The target is a MarR family winged helix-turn-helix transcriptional regulator from Stomatobaculum.

Target sequence: MKELNERNIKRMMDAMYLAKRIWELQPELPDGISSTEMHVLDAVVELSAVKKAVYVSDIAAALKLPRPGITRAVKVITQRGYFEKETDDKDRRYVAVRLSEAGRRFYEEHDRDYFAGLKAKLSGIDASDAETMIACIEKIYALLHGCEEEGKR

Starting minibinder sequence: SAELYRIKRELDSRIDRLLERIDETKEEMEENGATPELDARLDTLEDMQWELSDALRETDEAEAQ

The predicted pose of the binder on its target:
């Protein structure tokens, strides 16, 4: 196993910047919904299946994205009528998000088409390469996040 | 810890004041109709509401550990 050198590390970090730009190249969705917003919708649907209340921090953790960006996406999706604020009338300090009925219909109509479109555009990538890429990204995240946690402690 | 309790109390105070401002803004919109200024004010207040709510959850999680 060869160790990473400065050149490999720099190329890897440059590739992360390219991945950000690639994310922005994804096709527009109906109603002008962005790719980020679709992924936030998907995350809320999945989290709602296993949690009684879904918070911005839960979404950010699931997508491994910064909270301010998630907060902005949640706000936009709520303004579109696809999310609703969920507060306890007895305790308004905590604000959760849930999928509205209109949001559920939108998600059911478009989730499959959105990801089918990506599959078609990415058909040159085989599943083993995709799995390797995912594993490497998750490992890098864990290593850098673990260093951050140790520095905080 | 004592530090977590102080942070939580400050967040609670800030959230209470924020909720009052949100309620006041919504009442003004109901009485006078929405305007770009009231929409922008409410948007700002609601952004802060999300941020403070999330911070409060973090303190609860830290307290539970």
């Amino acid at each position: 196993m060869k160790e990473l050198n400065e050149r490999n590390i720099k190329r890897m970090m440059d590739a992360m910047y390219l991945a950000k730009r690639i994310w922005e190249l994804q096709p527009e969705l109906p109603d002008g919904i962005s790719s980020t917003e679709m992924h936030v919708l998907d995350a809320v649907v999945e989290l709602s299946a296993v949690k009684k209340a879904v918070y911005v921090s839960d979404i950010a953790a699931a997508l491994k994205l910064p909270r301010p960006g998630i907060t902005r996406a949640v706000k936009v999706i709520t303004q579109r009528g696809y999310f609703e604020k969920e507060t306890d009338d007895k305790d308004r300090r905590y604000v959760a998000v849930r999928l509205s009925e209109a949001g559920r219909r939108f998600y059911e109509e478009h989730d499959r088409d959105y990801f089918a479109g990506l599959k078609a555009k990415l058909s040159g990538i085989d599943a083993s390469d995709a799995e390797t890429m995912i594993a490497c990204i998750e490992k890098i995240y864990a290593l850098l996040h673990g260093c951050e946690e140790e520095g905080k402690r | 810890s004592a530090e977590l309790y102080r942070i939580k109390r400050e967040l609670d105070s800030r959230i209470d004041r924020l909720l009052e401002r949100i309620d006041e803004t919504k009442e003004e919109m109901e009485e006078n109709g929405a305007t770009p200024e009231l929409d922008a004010r409410l948007d700002t207040l609601e952004d802060m509401q999300w941020e403070l709510s999330d911070a409060l959850r973090e303190t609860d999680e830290a307290e539970a550990q």

All structures and effects on binding described here are computed predictions, not measurements.

Q: The first step replaces D with E at position 43, in the binder's second helix. D43 lies against target K75 and forms a salt bridge with it. What does a longer acid do here?

A: Predicted binding is about the same, so the starting design stays. E43 has no lasting contact with the target, which suggests that this salt bridge contributes little.

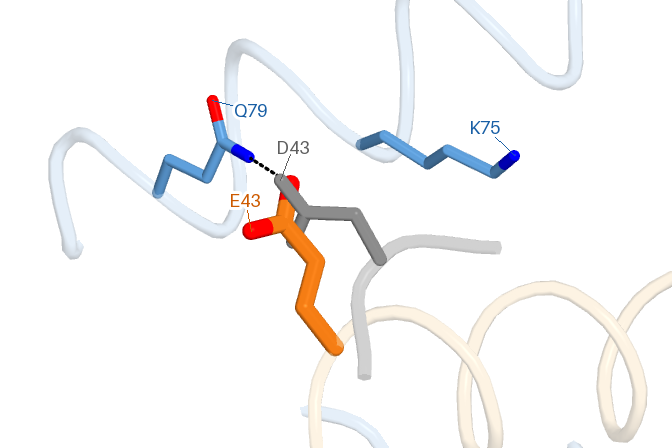
D to E at binder position 43 near target K75 and Q79, with the old side chain in gray, the new one in orange and target residues in blue. Here and below, any dashes link polar atoms that lie close in one sampled model; the text goes by what most predictions agree on, which may be fewer bonds.

Q: In the binder's first helix, L19 rests against R92 in a target loop. What follows from L to V at position 19?

A: The predicted effect is negative, and L19 is kept. The variant cannot be placed reliably on the target, so its contacts are unknown. Valine is shorter and less suited to a helix than leucine, and may fail to reach the hydrocarbon stretch of target R92.

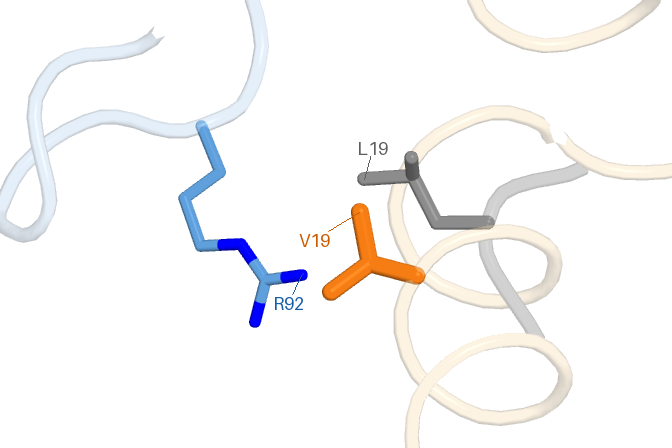
L to V at binder position 19, with target R92.

Q: Binder D47, in the second helix, touches target K75 and pairs with its charge. How does D to P at position 47 fare?

A: It is disfavored by the calculation and dropped. P47 still touches target K75, without the salt bridge. Binder R57 gains a hydrogen bond to target S57, while binder D54 loses its salt bridge to target R67. Proline lacks the backbone NH that a helix uses for hydrogen bonding, so distortion may add to the cost of the lost charge.

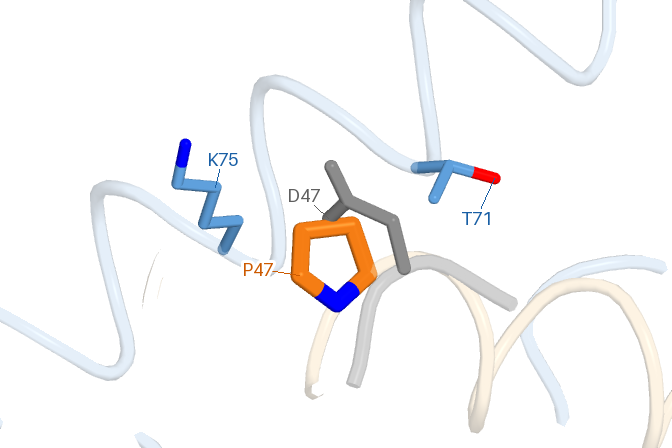
D to P at binder position 47, with target T71 and K75.

Q: Binder Q49, also in the second helix, hydrogen-bonds to target K85 and touches target V95, both in strands. What is the effect of Q to M at position 49?

A: The predicted effect is neutral, and Q49 remains. Methionine gives up the hydrogen bond and lies against target R93 and V95. Among other shifts, binder D43 and E46 lose their salt bridges, while binder E61 gains one with target R67 and a hydrogen bond to target S57. These gains and losses may cancel.

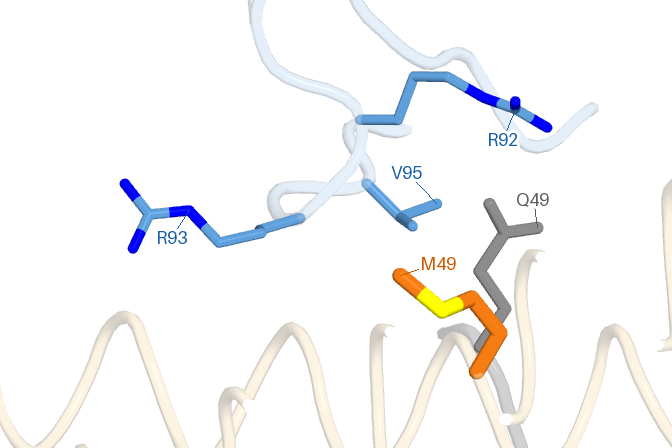
Q to M at binder position 49, with the old binder laid onto the new pose beside target R92, R93 and V95.

Q: This step puts a charge where the binder's leucine meets target R92: L to D at position 19. How does the calculation respond?

A: Predicted binding is much weaker, and the leucine stays. No dependable bound structure emerges. Although an acid could in principle pair with arginine, aspartate is short, offers little nonpolar surface and forms helices poorly. The position probably depends more on packing than on charge.

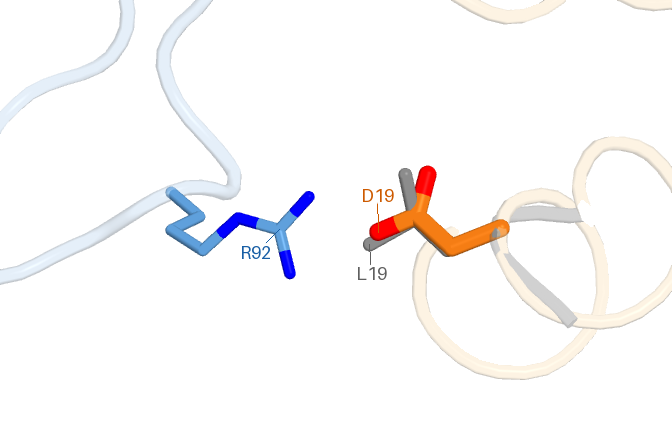
L to D at binder position 19, with target R92.

Q: Two replacements come together in the second helix: S to M at position 53 and R to F at position 57. Binder S53 hydrogen-bonds to the backbone of target R93 and V95 and touches target Y94 and V95. Binder R57 lies against target Y55 and Y94 and forms a salt bridge with target D58. What happens?

A: The pair has a negative predicted effect, and neither is kept. The binder's placement becomes uncertain. Both replacements remove polar groups that engaged the target, which may explain the loss, but this step cannot divide the blame.

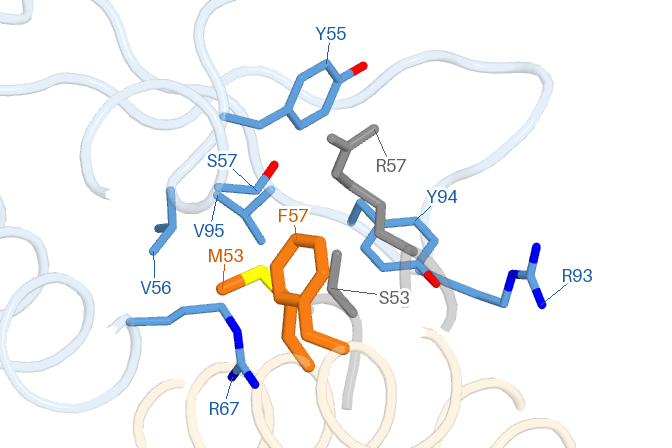
S to M at binder position 53 and R to F at 57, with target residues including Y55, R93, Y94 and V95.

Q: Binder E46, in the second helix, leans on target K85 and forms a salt bridge with it. What comes of E to W at position 46?

A: Predicted binding hardly changes, so E46 stays. The tryptophan only grazes target K85, and binder D54 trades its salt bridge with target R67 for contact with target V56. The charge at position 46 appears dispensable, and a large ring seems to find little to hold there.

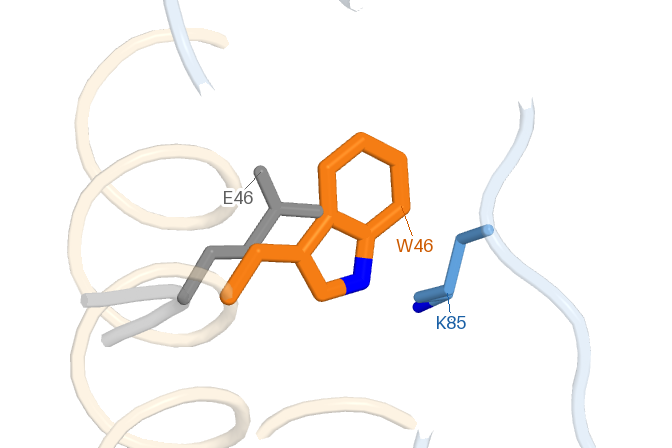
E to W at binder position 46, with target K85.

Q: Binder D54 joins the second helix to helical parts of the target, through a hydrogen bond to the backbone of target S57 and a salt bridge with target R67. What does D to P at position 54 do?

A: It weakens predicted binding and is set aside. The complex is too uncertain for contacts to be read. Proline can supply neither polar interaction and may also bend the helix.

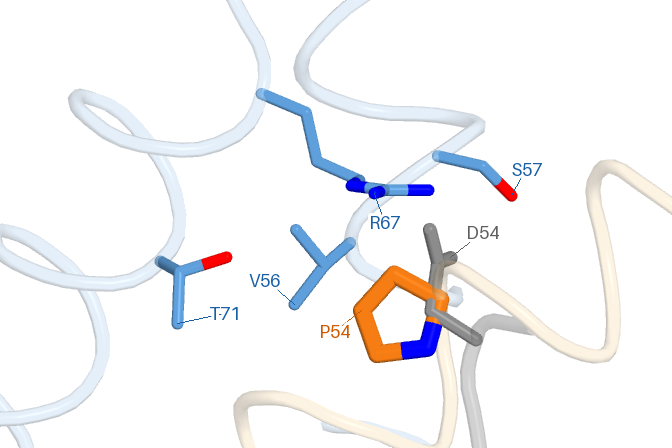
D to P at binder position 54, with target V56, S57, R67 and T71.

Q: This step combines E to Y at position 46 with W to T at position 50. Binder E46 pairs with target K85, while W50, a helical turn along, sits among target V56, T71, V74, K85, V95 and A96. How does the combination fare?

A: The calculation disfavors it and finds no convincing bound arrangement, so both old residues stay. Threonine is probably too small to fill the largely nonpolar pocket. Since position 46 tolerates tryptophan, suspicion falls on position 50, though neither replacement is tested alone.

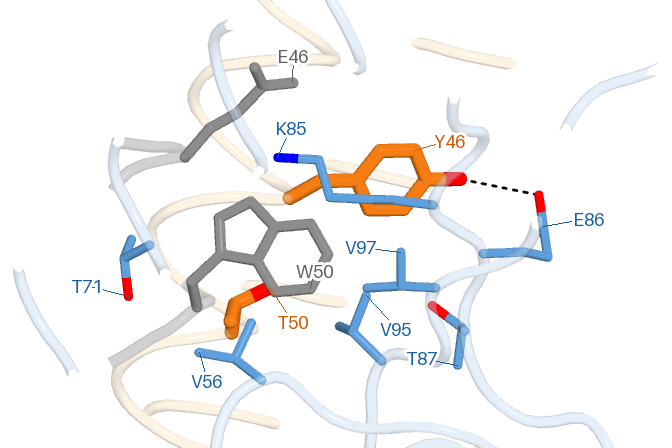
E to Y at binder position 46 and W to T at 50, with target residues including V56, T71, K85 and V95.

Q: Binder D12, in the first helix, touches R93 in the target loop and forms a salt bridge with it. What is the result of D to H at position 12?

A: Predicted binding is stronger, and this becomes the best design so far. H12 lies against target R93 without a salt bridge. Binder D54 now touches target V56, binder R57 hydrogen-bonds to target S57, and binder E61 pairs with target R67, while binder D43 and D54 lose their salt bridges. A ring may suit the flat end of arginine, but with so many shifts the cause is unclear.

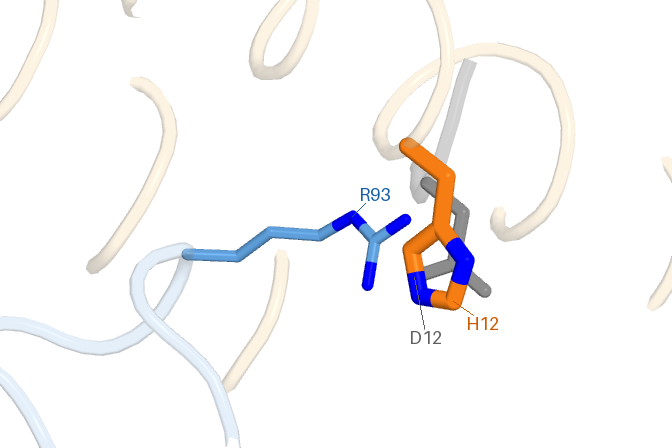
D to H at binder position 12, with target R93.

Q: With H12 carried forward, binder S53 still hydrogen-bonds to the backbone of target R93 and V95 and touches the latter. What about S to P at position 53?

A: The predicted effect is strongly negative, and serine is retained. The binder has no well-defined position on the target. Proline removes the hydrogen-bonding hydroxyl and probably disturbs the helix where it runs close to the target.

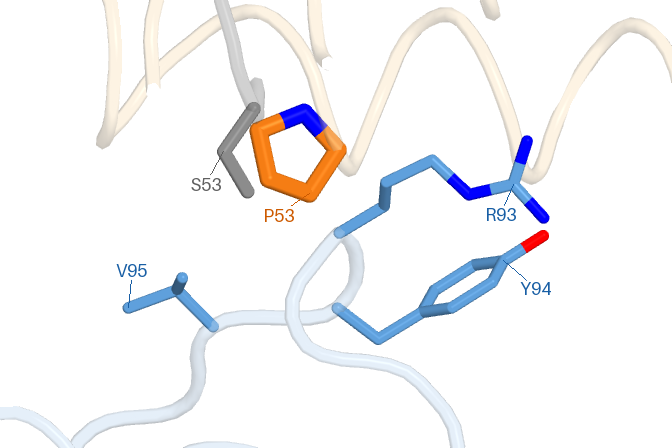
S to P at binder position 53, with target R93, Y94 and V95.

Q: Tyrosine, like serine, carries a hydroxyl. What happens with S to Y at position 53, facing the same backbone of target R93 and V95?

A: Predicted binding is far weaker, so S53 stays. No trustworthy complex is obtained. Tyrosine holds its hydroxyl beyond a bulky ring, and the likely lesson of all the variants here is that the site needs a side chain both small and polar.

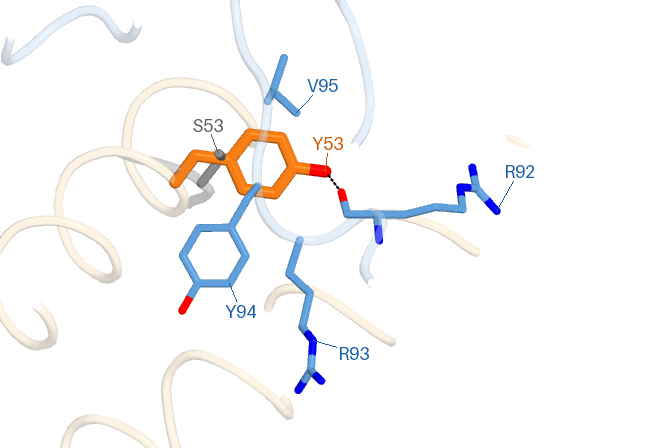
S to Y at binder position 53, with target R92, R93, Y94 and V95.

Q: Binder E58, late in the second helix, lies along target R67 and pairs with its charge. How does E to I at position 58 turn out?

A: The calculation has no clear preference, and E58 is kept. Isoleucine preserves the contact with target R67 without the salt bridge, and binder W50 gains contact with target A96. The charge pair may be worth little, as is common where water competes for both partners.

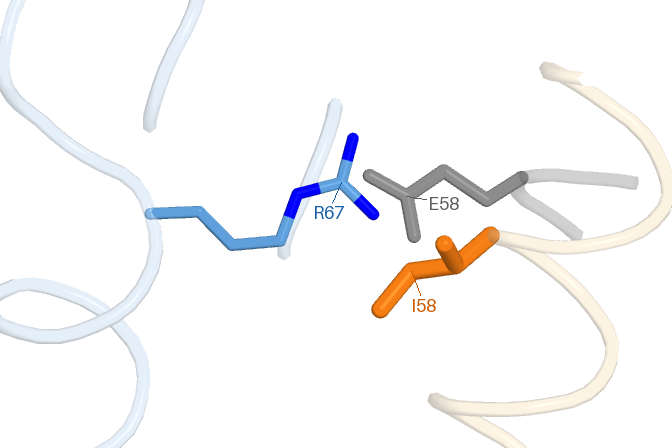
E to I at binder position 58, with target R67.

Q: Suppose that same partner of target R67 becomes aromatic, with E to Y at position 58. What follows?

A: Predicted binding is again about level, and the replacement is not adopted. Y58 rests on target R67, which regains its salt bridge with binder D54. Target K75 switches its salt bridge from binder D47 to E51. Position 58 seems to accept quite different side chains.

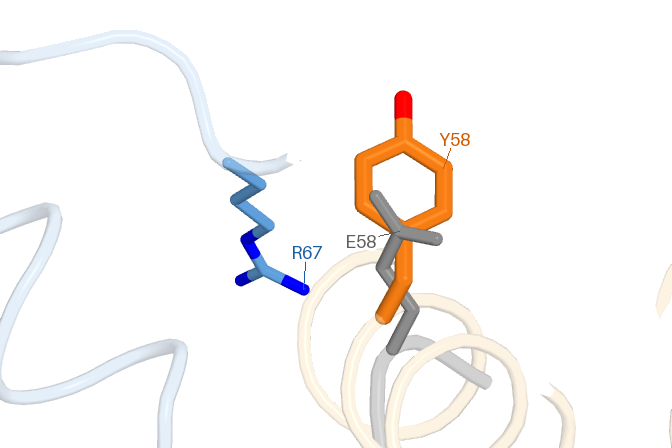
E to Y at binder position 58, with target R67.

Q: Binder L19 still sits against target R92. What does a larger side chain do, in L to Y at position 19?

A: The replacement is disfavored by the calculation, leaving L19 in place. Y19 touches target R92 and adds a hydrogen bond to its backbone, but the salt bridges from binder D23 to target R92 and from binder E46 to target K85 disappear. The ring may displace the arginine. Taken with valine and aspartate, this suggests that leucine's size and nonpolar shape suit the site.

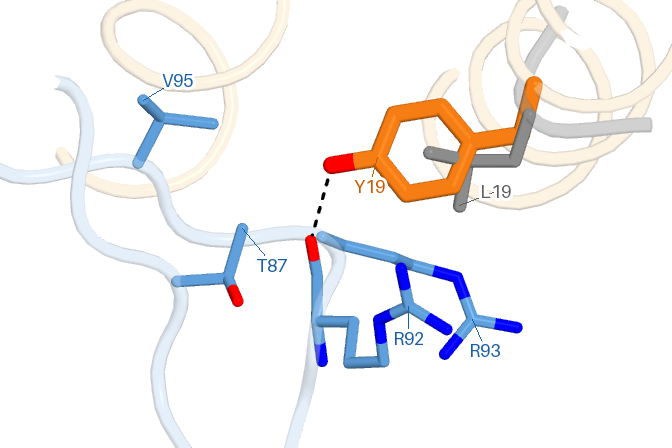
L to Y at binder position 19, with target T87, R92, R93 and V95.

Q: In the best design so far, binder W50 contacts target V74, K85, V95 and V97. What is the effect of W to F at position 50?

A: The predicted effect is positive, and F50 is carried forward with H12. Phenylalanine keeps those contacts and also reaches target V56 and T71. Binder S53 gains contact with target Y94, binder D54 pairs with target R67, and binder D47 takes over from E46 in the salt bridge to target K85. The smaller ring probably settles more neatly among the valines while still filling the pocket.

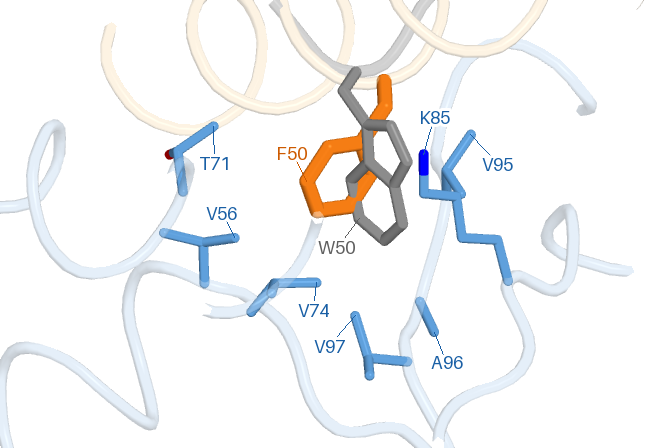
W to F at binder position 50, with target V56, T71, V74, K85, V95, A96 and V97.

Q: This step pairs A to M at position 55 with R to Y at position 57, both in the second helix. Binder A55 has no consistent target contact, while binder R57 touches target Y55 and Y94 and hydrogen-bonds to target S57. What results?

A: The pair is favored by the calculation, and both join the best design so far. M55 only brushes target R67. Y57 lies against target Y55, S57 and D58 and hydrogen-bonds to that aspartate. Binder D54 gains hydrogen bonds to target S57 and to the backbone of target V56 and S57. Contacts from binder D47 to target K75 and binder F50 to target T71 lapse, as does the hydrogen bond from binder E61 to target S57. The contacts point toward Y57, but a contribution from M55 cannot be excluded.

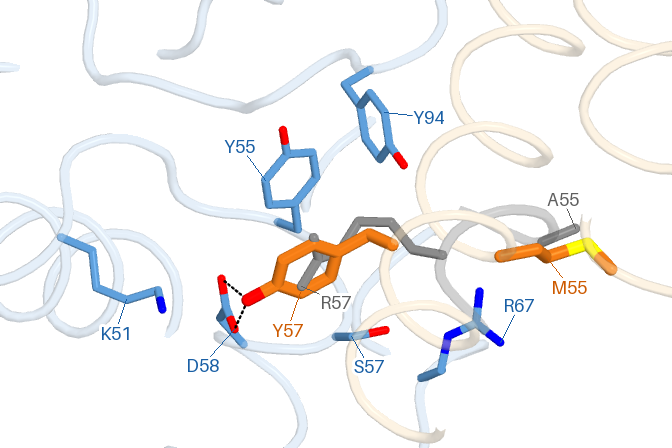
A to M at binder position 55 and R to Y at 57, with target residues including Y55, S57, D58 and R67.

Q: Binder Y57 now touches target Y55, S57 and D58, with a hydrogen bond to the last of these. What does Y to F at position 57 do?

A: Predicted binding weakens, and tyrosine stays. F57 touches target Y55 and Y94 but no longer target S57 or D58. Binder F50 regains target T71, while binder D54 loses its hydrogen bond to the backbone of target V56 and part of its hold on target S57. Only the hydroxyl differs, so it probably anchors the ring at target D58 and supports the neighboring polar contacts.

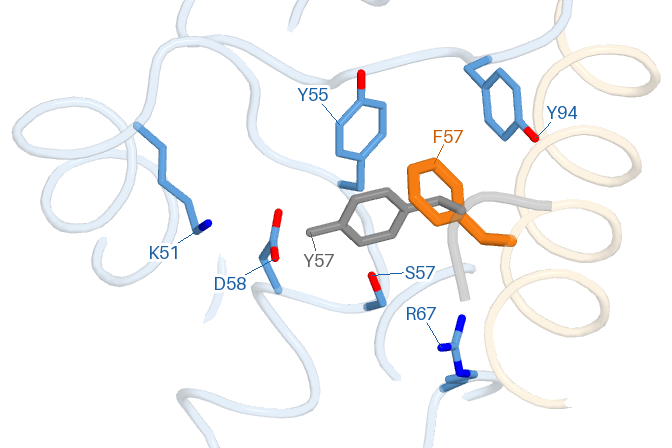
Y to F at binder position 57, with target residues including Y55, S57, D58 and Y94.

The best design overall carries D to H at position 12, W to F at position 50, A to M at position 55 and R to Y at position 57. Its predicted binding is far stronger than that of the starting design, and its interface is modelled with confidence.

Final sequence: SAELYRIKRELHSRIDRLLERIDETKEEMEENGATPELDARLDTLEDMQFELSDMLYETDEAEAQ

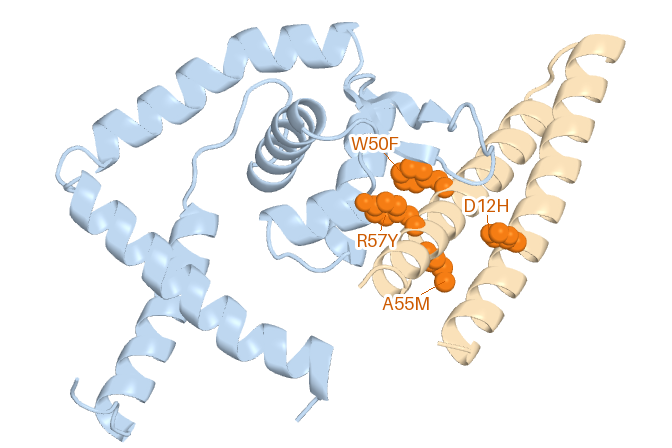
The whole final complex, with the target in pale blue, the binder in pale orange and the side chains that differ from the start as orange spheres.

Against this target, the predictions favor an interface centered on binder positions 50, 53, 54 and 57, along one face of the second helix. They prefer phenylalanine at 50 for the pocket lined by target V56, V74, V95 and V97, and a small serine at 53 for the backbone of target R93 and V95. Aspartate at 54 engages target V56, S57 and R67, and tyrosine at 57 offers its hydroxyl to target D58. On the first helix, they favor histidine at 12 against target R93 and leucine at 19 against target R92.

Binder positions 43, 46, 49 and 58 tolerate the single replacements tried, so their salt bridges and hydrogen bonds appear secondary. The predictions disfavor proline at 47, 53 or 54, bulk at 53, a shorter, acidic or aromatic replacement for leucine at 19, loss of the hydroxyl at 57 and, less certainly, a small polar residue at 50.